# Mutational analysis of an antibody Fv against a winged helix-turn-helix regulator

The target is a winged helix-turn-helix transcriptional regulator from Haloarculaceae.

Target sequence (residues cited without a prefix): MSVKQSSISSEWSYENIISLFRKSDEPVLTAPEVADVFGVSTQAANYRLKNLIDRGELKRKQVGGAAVVYWIPRT

Starting Fv (heavy chain H: and light chain L:, each numbered sequentially): VH: EVQLQQSGVELVRAGSSVKMSCKASGYTFTSSTMNWVKQRPGQGLEWIGYNDLDTGEIAYNEKFKGKTTLTVDKSSSTAYMQLRSLTSEDSAVYFCARTYFEGDILGMDYWGQGTTLTVSS VL: DIQMTQIPSSLSASLGDRVSISCRASQDVKGLLNWYQQKPDGTIKLLIYFADKLHSGVPSRFSGSGSGTDYSLTISNLEQEDIATYFCQQLVSDPLTFGGGTKLEIK

Backbone model:
Amino acid sequence: MSVKQSSISSEWSYENIISLFRKSDEPVLTAPEVADVFGVSTQAANYRLKNLIDRGELKRKQVGGAAVVYWIPRT
Amino acid sequence: EVQLQQSGVELVRAGSSVKMSCKASGYTFTSSTMNWVKQRPGQGLEWIGYNDLDTGEIAYNEKFKGKTTLTVDKSSSTAYMQLRSLTSEDSAVYFCARTYFEGDILGMDYWGQGTTLTVSS
Amino acid sequence: DIQMTQIPSSLSASLGDRVSISCRASQDVKGLLNWYQQKPDGTIKLLIYFADKLHSGVPSRFSGSGSGTDYSLTISNLEQEDIATYFCQQLVSDPLTFGGGTKLEIK
Repeated sequence: MSVKQSSISSEWSYENIISLFRKSDEPVLTAPEVADVFGVSTQAANYRLKNLIDRGELKRKQVGGAAVVYWIPRT
Repeated sequence: EVQLQQSGVELVRAGSSVKMSCKASGYTFTSSTMNWVKQRPGQGLEWIGYNDLDTGEIAYNEKFKGKTTLTVDKSSSTAYMQLRSLTSEDSAVYFCARTYFEGDILGMDYWGQGTTLTVSS
Repeated sequence: DIQMTQIPSSLSASLGDRVSISCRASQDVKGLLNWYQQKPDGTIKLLIYFADKLHSGVPSRFSGSGSGTDYSLTISNLEQEDIATYFCQQLVSDPLTFGGGTKLEIK
């Protein structure tokens, strides 16, 4: 499930969120998955994930009703 | 200027339903969540839930999950909360409050003026 | 659920005083802690977000501090307009929960 927890600081920061994506074995992550790693609510995770989208550091795709996946852009 | 204009005072009978509104202006509605908060007279604040207007996610406080339905009309920038099976315990002021994603603030940075609901037996 | 305990529940102070309001969480809220002001007319405004950051337009006599489970709101140089009820709120875990409030009066 969360192989990334052992190598990721628990500090709630943009840098640690990006580090989670870089070190993840999963090609994409969801807001609940990010929330679980850092021990925060999905709303708190959504706040920073959406800001990372706005900064160009992540991309996302809606894959169902409210289901959204995020990843680091390749170029 | 960010504004959240809520619908007016509601006086309703026990057992009925009510639907109240929160019309937003002055910002990008779909870059936000709309939270709803209950305040009984002389008491504190209780979070009901939110509708995430970017993703469509809806989250409820478990206490309110069978009581409330949150909906939205994006074309009119209006959020709605419906309360069903009303009892005197539902008599309260209900606030809408936004969380906006295009800033450094997490939380309810702007609030509506509140809608007072009185449930008569 | 994370329980938020505010102390005191009410407070009476003089103009120009410095007061502090305590907010304690039942578990670590990681600095995801806001303060709100509710004026006597019922209107609510955000004062402090992320424990210690002042919202736009809030006078600098308001400040927040704390970490982990223990947080405080400090109001220096009290003014008449500070008559209000103050609420803390944690945003780390659903359901989002508020403290019970602190009613501030100026004597």

All structures and changes in binding described here are computed predictions rather than laboratory measurements.

## 1. H:D52Y/H:L106R

Where H:D52Y/H:L106R is introduced, the predicted affinity of the starting design falls. Originally, H:D52 in CDR-H2 forms a salt bridge with K50, and H:L106 in CDR-H3 rests against A44 and Y47. The candidate cannot be placed reliably on the target, but removing a charge pair and putting a charge on a hydrophobic patch are both plausible costs.

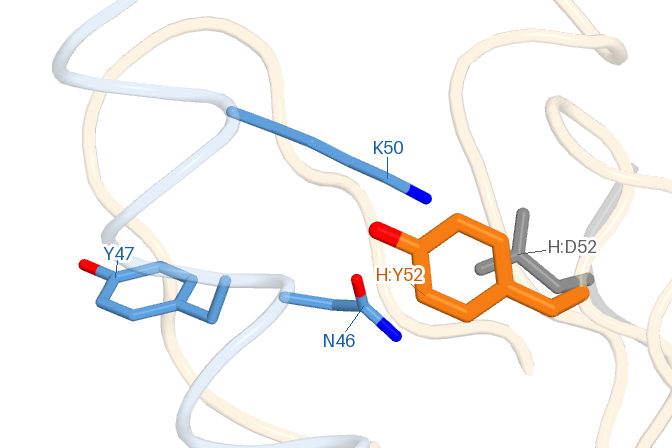
H:D52Y is overlaid on the earlier pose, with the old side chain gray, the new one orange and target residues N46, Y47 and K50 blue. In every panel, a dashed line is a polar contact in that particular model; the text follows the consensus of the predictions, so the two can differ.

## 2. H:D54W/H:T99Q

The predicted effect of H:D54W/H:T99Q is weaker binding. In the incumbent, H:D54 in CDR-H2 pairs with both K50 and R60, while H:T99 in CDR-H3 hydrogen-bonds to Q43. Tryptophan cannot supply the charge, and glutamine may be too long to preserve the bond, although the candidate's binding mode is uncertain.

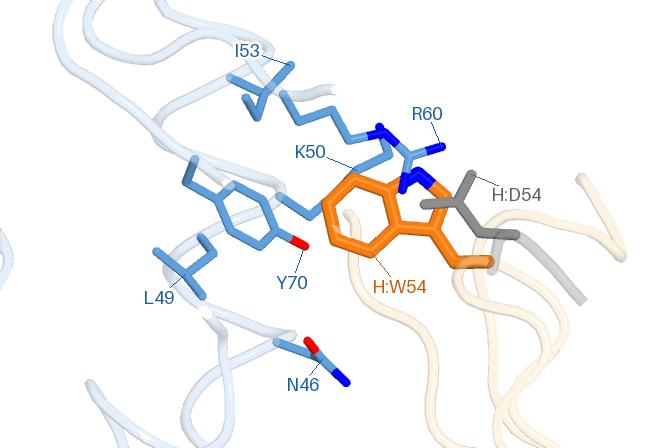
H:D54W is shown with target N46, L49, K50, I53, R60 and Y70.

## 3. H:G103S

H:G103S, applied to the incumbent, is predicted to yield a looser binder. This CDR-H3 glycine only grazes Y47 and N51, and no dependable complex emerges with serine. The contacts do not explain the loss; the loop may need glycine's small size or backbone freedom.

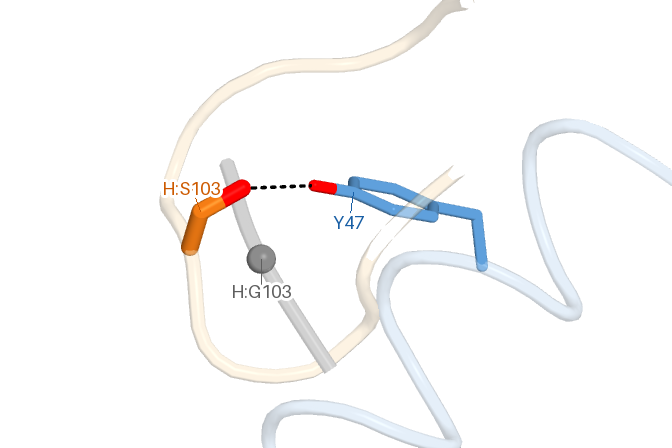
H:G103S is shown beside target Y47.

## 4. H:D54L/L:L32Q

Against the incumbent, H:D54L/L:L32Q loses on predicted affinity. The first mutation removes the charge that engages K50 and R60. The second puts a polar amide where a CDR-L1 leucine lies against W12 and V40. Either could be responsible, and the new contacts cannot be assigned with confidence.

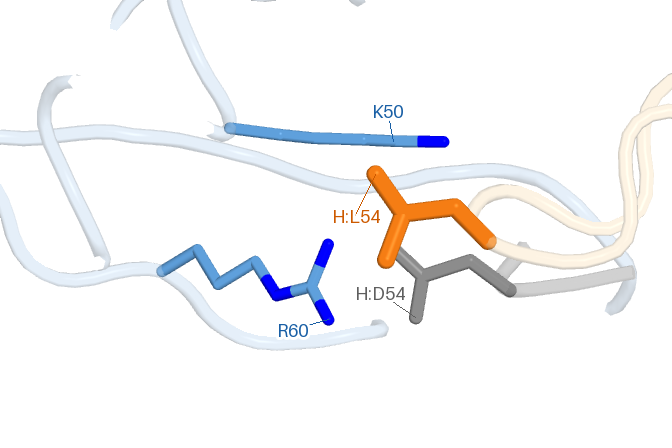
H:D54L is overlaid on the earlier pose with target K50 and R60.

## 5. L:S93Y

Where L:S93Y is made, computed affinity declines. The serine, in CDR-L3, has only marginal contact with S41, so there is little direct interaction to lose. Tyrosine may be too bulky here, but its placement is too uncertain to show this.

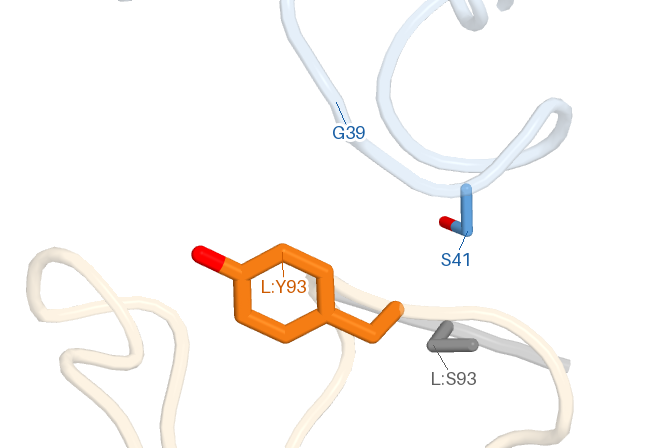
L:S93Y is shown with target G39 and S41.

## 6. H:D104E

The expected effect of H:D104E is that binding becomes neither stronger nor weaker. Both residues hydrogen-bond to Y47 through the CDR-H3 backbone. The longer glutamate also reaches R55, but this salt bridge brings no evident benefit, perhaps because ordering a flexible side chain offsets it. The starting design remains the incumbent.

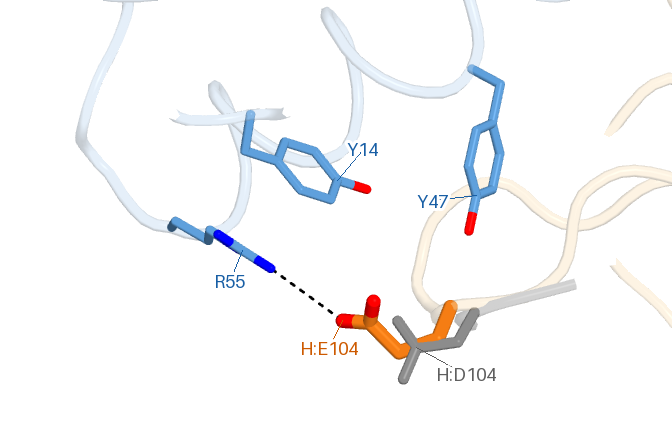
H:D104E is shown with target Y14, Y47 and R55.

## 7. H:E102L/H:L106F

H:E102L/H:L106F yields a far tighter predicted binder, which becomes the incumbent. Within CDR-H3, H:E102 has no persistent target contact, whereas leucine settles against target D54. H:F106 retains the contacts with A44 and Y47 and extends to Q43. Hydrogen bonds also appear from H:T33 to Q43 and from the H:G103 backbone to N51.

Fuller coverage of this helical surface and removal of an acid near target D54 may both help, although the two mutations' contributions cannot be separated.

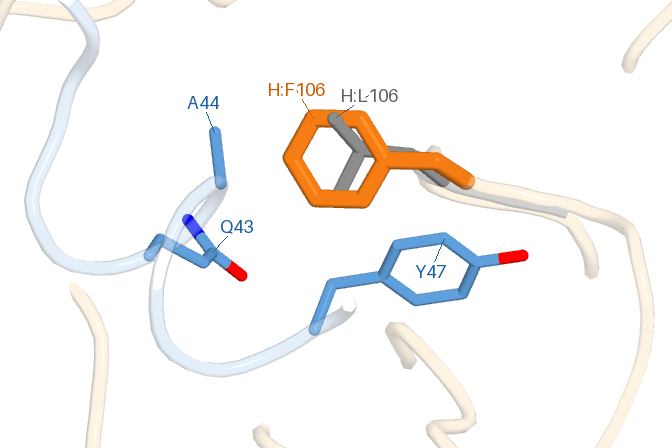
H:L106F is shown with target Q43, A44 and Y47.

## 8. H:F101L

Against the incumbent, H:F101L wins on predicted affinity and is carried forward. Leucine preserves this CDR-H3 position's contact with K50 and backbone hydrogen bond to N51, and adds packing against Y47. Its neighbour H:L102 now also meets K50 and N51, although H:D52 loses its salt bridge to K50. The smaller side chain probably lets the loop fit the helix more closely.

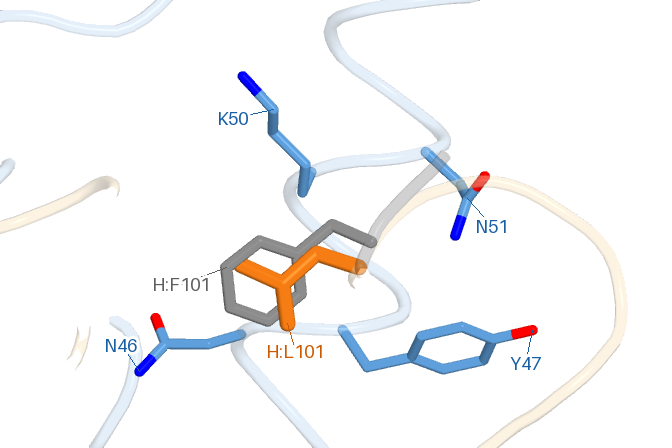
H:F101L is shown with target N46, Y47, K50 and N51.

## 9. H:T55Q/H:L102D

Where H:T55Q/H:L102D is introduced, predicted affinity drops steeply. In CDR-H2, H:T55Q exchanges a backbone hydrogen bond to Q62 and contact with V68 for contact with N46 and a hydrogen bond to Y70. H:L102D gives up packing along K50, N51 and target D54 for a salt bridge to K50.

That new acid lies close to the like-charged target D54, which probably repels it. Meanwhile, H:D54 loses its own bridge to K50, and H:E57 its hydrogen bond to N46.

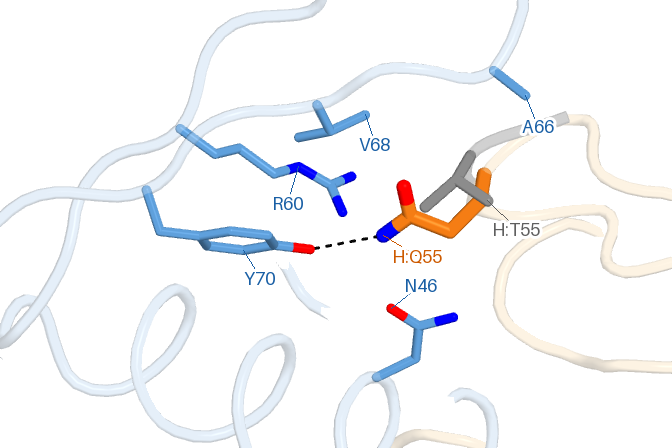
H:T55Q is shown with target N46, R60, A66, V68 and Y70.

## 10. H:L102I/L:L91N

The computed effect of H:L102I/L:L91N is much weaker binding. Isoleucine keeps leucine's contacts with K50 and target D54 but loses N51. In CDR-L3, the backbone hydrogen bond from L:L91 to S41 disappears, and asparagine merely brushes S41, Q43 and A44. Each chain thus gives up an interaction.

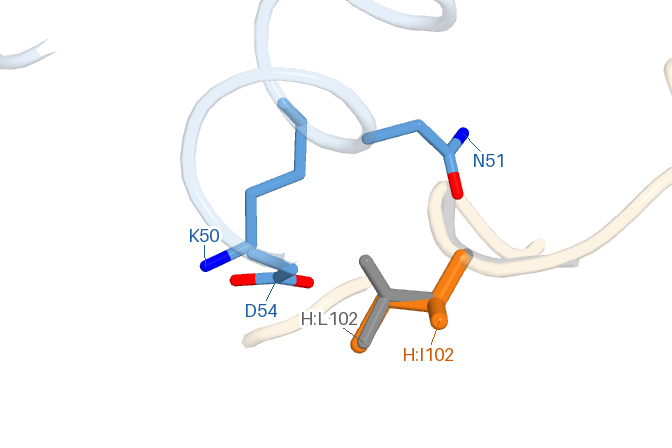
H:L102I is shown with target K50, N51 and D54.

## 11. H:L102I

H:L102I, applied alone, is predicted to yield a looser binder. Contact with N51 is again lost, suggesting that a side chain branched nearer the backbone fits this surface less well. The penalty is smaller than in candidate 10, which implies that L:L91N adds a cost there.

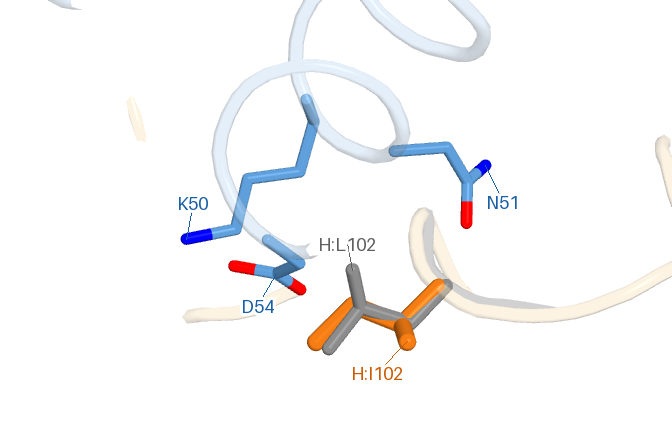
The single mutation H:L102I is shown with target K50, N51 and D54.

## 12. H:D54M/L:L96Y

Against the incumbent, H:D54M/L:L96Y loses heavily on computed affinity. Methionine cannot reproduce the salt bridges of H:D54 to K50 and R60, while tyrosine enlarges a CDR-L3 residue that scarcely reaches Q43. The lost charge is a plausible cause, but no reliable arrangement of the complex is available to support it.

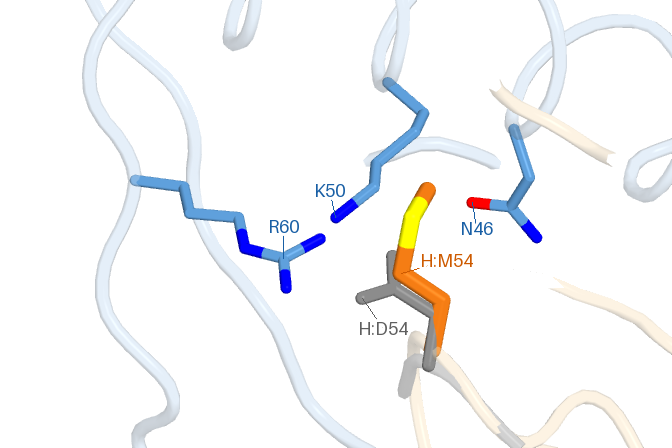
H:D54M is overlaid on the earlier pose with target N46, K50 and R60.

## 13. H:D52N/H:G103D/H:F106I

Where H:D52N/H:G103D/H:F106I is made, modelled affinity falls sharply. In the incumbent, H:D52 only skims N46, but the H:G103 backbone bonds to Y47 and N51, and H:F106 covers Q43, A44 and Y47. With the candidate's geometry unresolved, disruption of CDR-H3 through loss of the glycine or the ring remains an inference.

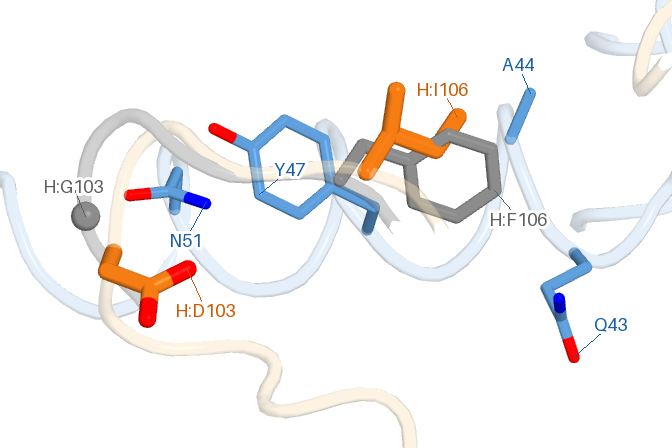
H:F106I and H:G103D are shown with target Q43, A44, Y47 and N51.

## 14. H:S31D/H:T55N/L:L96F

The predicted effect of H:S31D/H:T55N/L:L96F is stronger binding, and this candidate becomes the incumbent. In CDR-H1, H:S31D turns a glancing contact with K50 into packing and a salt bridge. L:L96F replaces a marginal approach to Q43 with a ring lying against S41 and Q43. H:T55N keeps the backbone bond to Q62 but releases V68.

Elsewhere, L:F50 regains contact with Y47, and H:E57 loses its bond to N46. The added charge pair and packing plausibly outweigh the losses, though no single mutation can be credited.

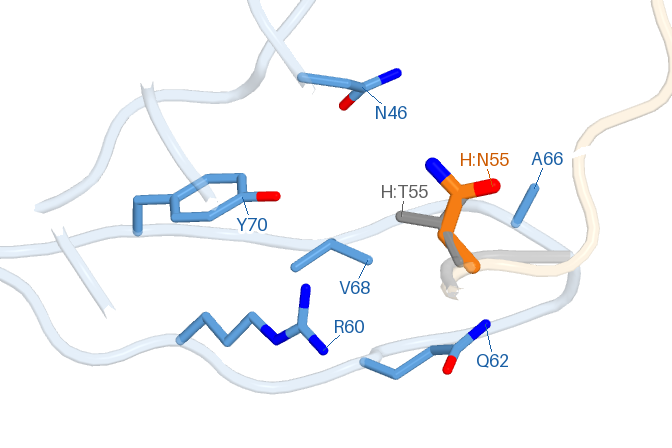
H:T55N is shown with target N46, R60, Q62, A66, V68 and Y70.

## 15. H:L101F

The reversion H:L101F yields a far looser predicted binder. Phenylalanine retains the interactions with Y47, K50 and N51 and even adds N46. However, H:D31 no longer packs against K50, nor H:L102 against N51. As candidate 8 also suggests, a ring here seems to compromise the fit of its neighbours.

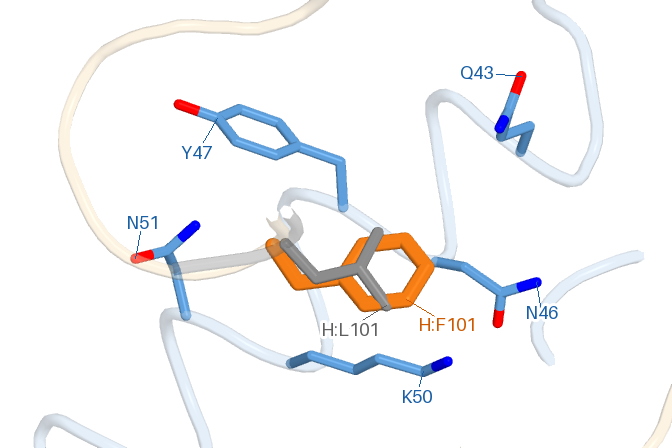
H:L101F is shown with target Q43, N46, Y47, K50 and N51.

## 16. H:Y100R/L:F96Y

Against the incumbent, H:Y100R/L:F96Y loses by a wide margin on predicted affinity. H:Y100 in CDR-H3 hardly engages Y47, and arginine does no more. L:F96Y keeps S41 but loses Q43, against which H:T33 now packs, and the H:I105 backbone loses its bond to Y47. Arginine may disturb the loop, or the added hydroxyl may fit poorly near Q43.

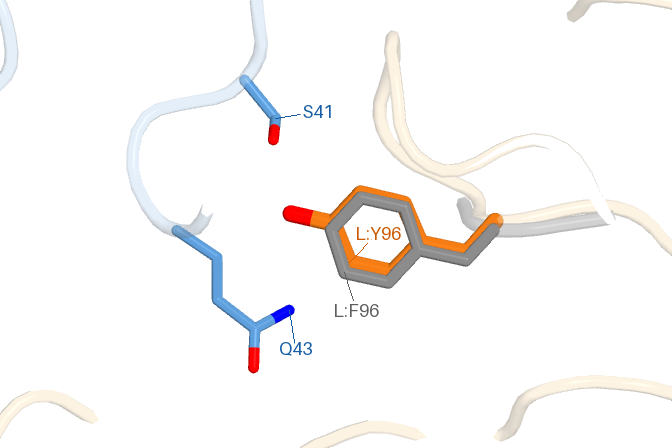
L:F96Y is shown with target S41 and Q43.

## 17. L:S93Q

Where L:S93Q is made, predicted affinity is essentially preserved, and the incumbent stands. Glutamine, like serine, makes only slight contact with S41, consistent with a peripheral position that tolerates a flexible polar residue.

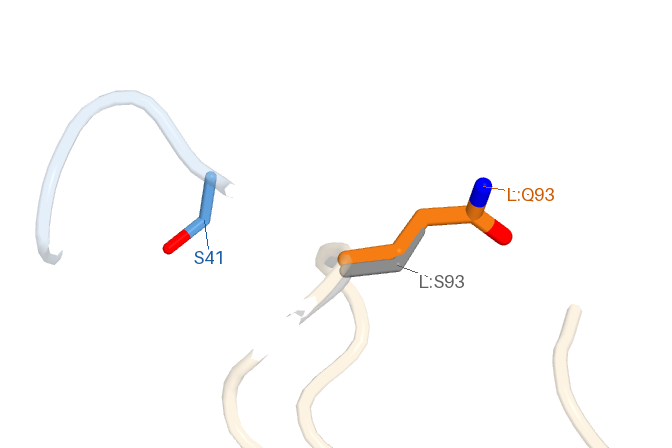
L:S93Q is shown beside target S41.

## 18. H:Y50H/H:D54S/L:S93F

The modelled effect of H:Y50H/H:D54S/L:S93F is far weaker binding. The mutations shrink the CDR-H2 ring that rests on Q43, remove the acid facing K50 and R60, and introduce an aromatic residue near S41. The last two echo earlier unfavorable candidates, but without a trustworthy complex or separate tests the loss cannot be apportioned.

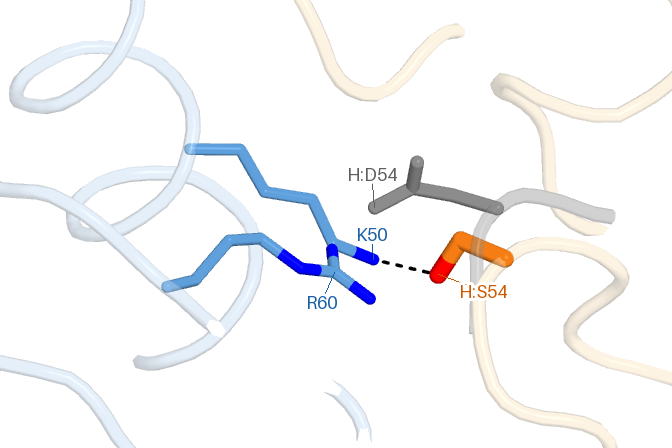
H:D54S is shown with target K50 and R60.

## The final design and the target's preferences

The best design is candidate 14, which carries H:S31D/H:T55N/H:F101L/H:E102L/H:L106F/L:L96F. It is predicted to bind far more strongly than the starting Fv, and its interface is modelled with confidence.

Final Fv sequence: VH: EVQLQQSGVELVRAGSSVKMSCKASGYTFTDSTMNWVKQRPGQGLEWIGYNDLDNGEIAYNEKFKGKTTLTVDKSSSTAYMQLRSLTSEDSAVYFCARTYLLGDIFGMDYWGQGTTLTVSS VL: DIQMTQIPSSLSASLGDRVSISCRASQDVKGLLNWYQQKPDGTIKLLIYFADKLHSGVPSRFSGSGSGTDYSLTISNLEQEDIATYFCQQLVSDPFTFGGGTKLEIK

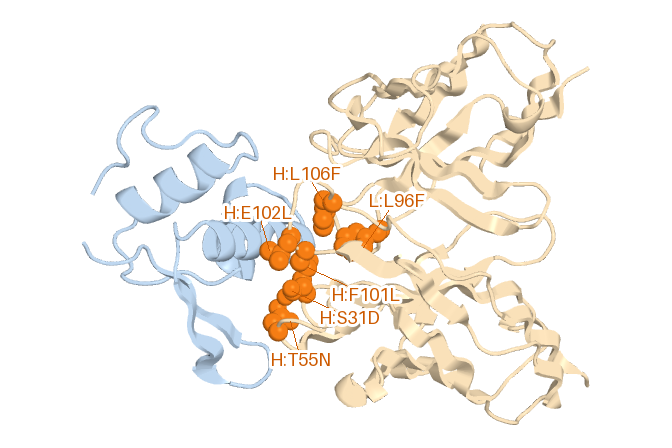
The final complex is shown with the target pale blue, the binder pale orange and side chains that differ from the start as orange spheres.

The predictions favor a CDR-H3 that lays well-fitted hydrophobic side chains along the target's helical surface from Q43 to D54. H:L101 is preferred to phenylalanine and H:L102 to isoleucine, while the support for H:F106 comes from combined mutations. The backbone of H:L101 and of H:G103 to H:I105 supplies hydrogen bonds to N51 and Y47, which argues for preserving the loop's shape and its glycine.

Beside this core, the favored design presents acids to the target's basic residues: H:D31 to K50, and H:D54 to K50 and R60. Every candidate lacking H:D54 fares worse, although that residue is never changed alone. H:T33, H:Y50 and L:F96 surround Q43, and the H:N55 backbone holds Q62. The light chain adds hydrophobic packing through L:L32 on W12 and V40, L:V92 on V40 and L:F50 on Y47, with backbone bonds from L:L91 and L:V92 to S41.

The predictions disfavor serine in place of H:G103 and tyrosine in place of L:S93. Combined mutations also caution against an acid in place of H:L102, asparagine for L:L91, tyrosine for L:F96, and arginine or isoleucine where H:F106 sits. Overall, they favor side chains that let neighbouring residues fit the target, since an added contact or salt bridge does not by itself ensure stronger predicted binding.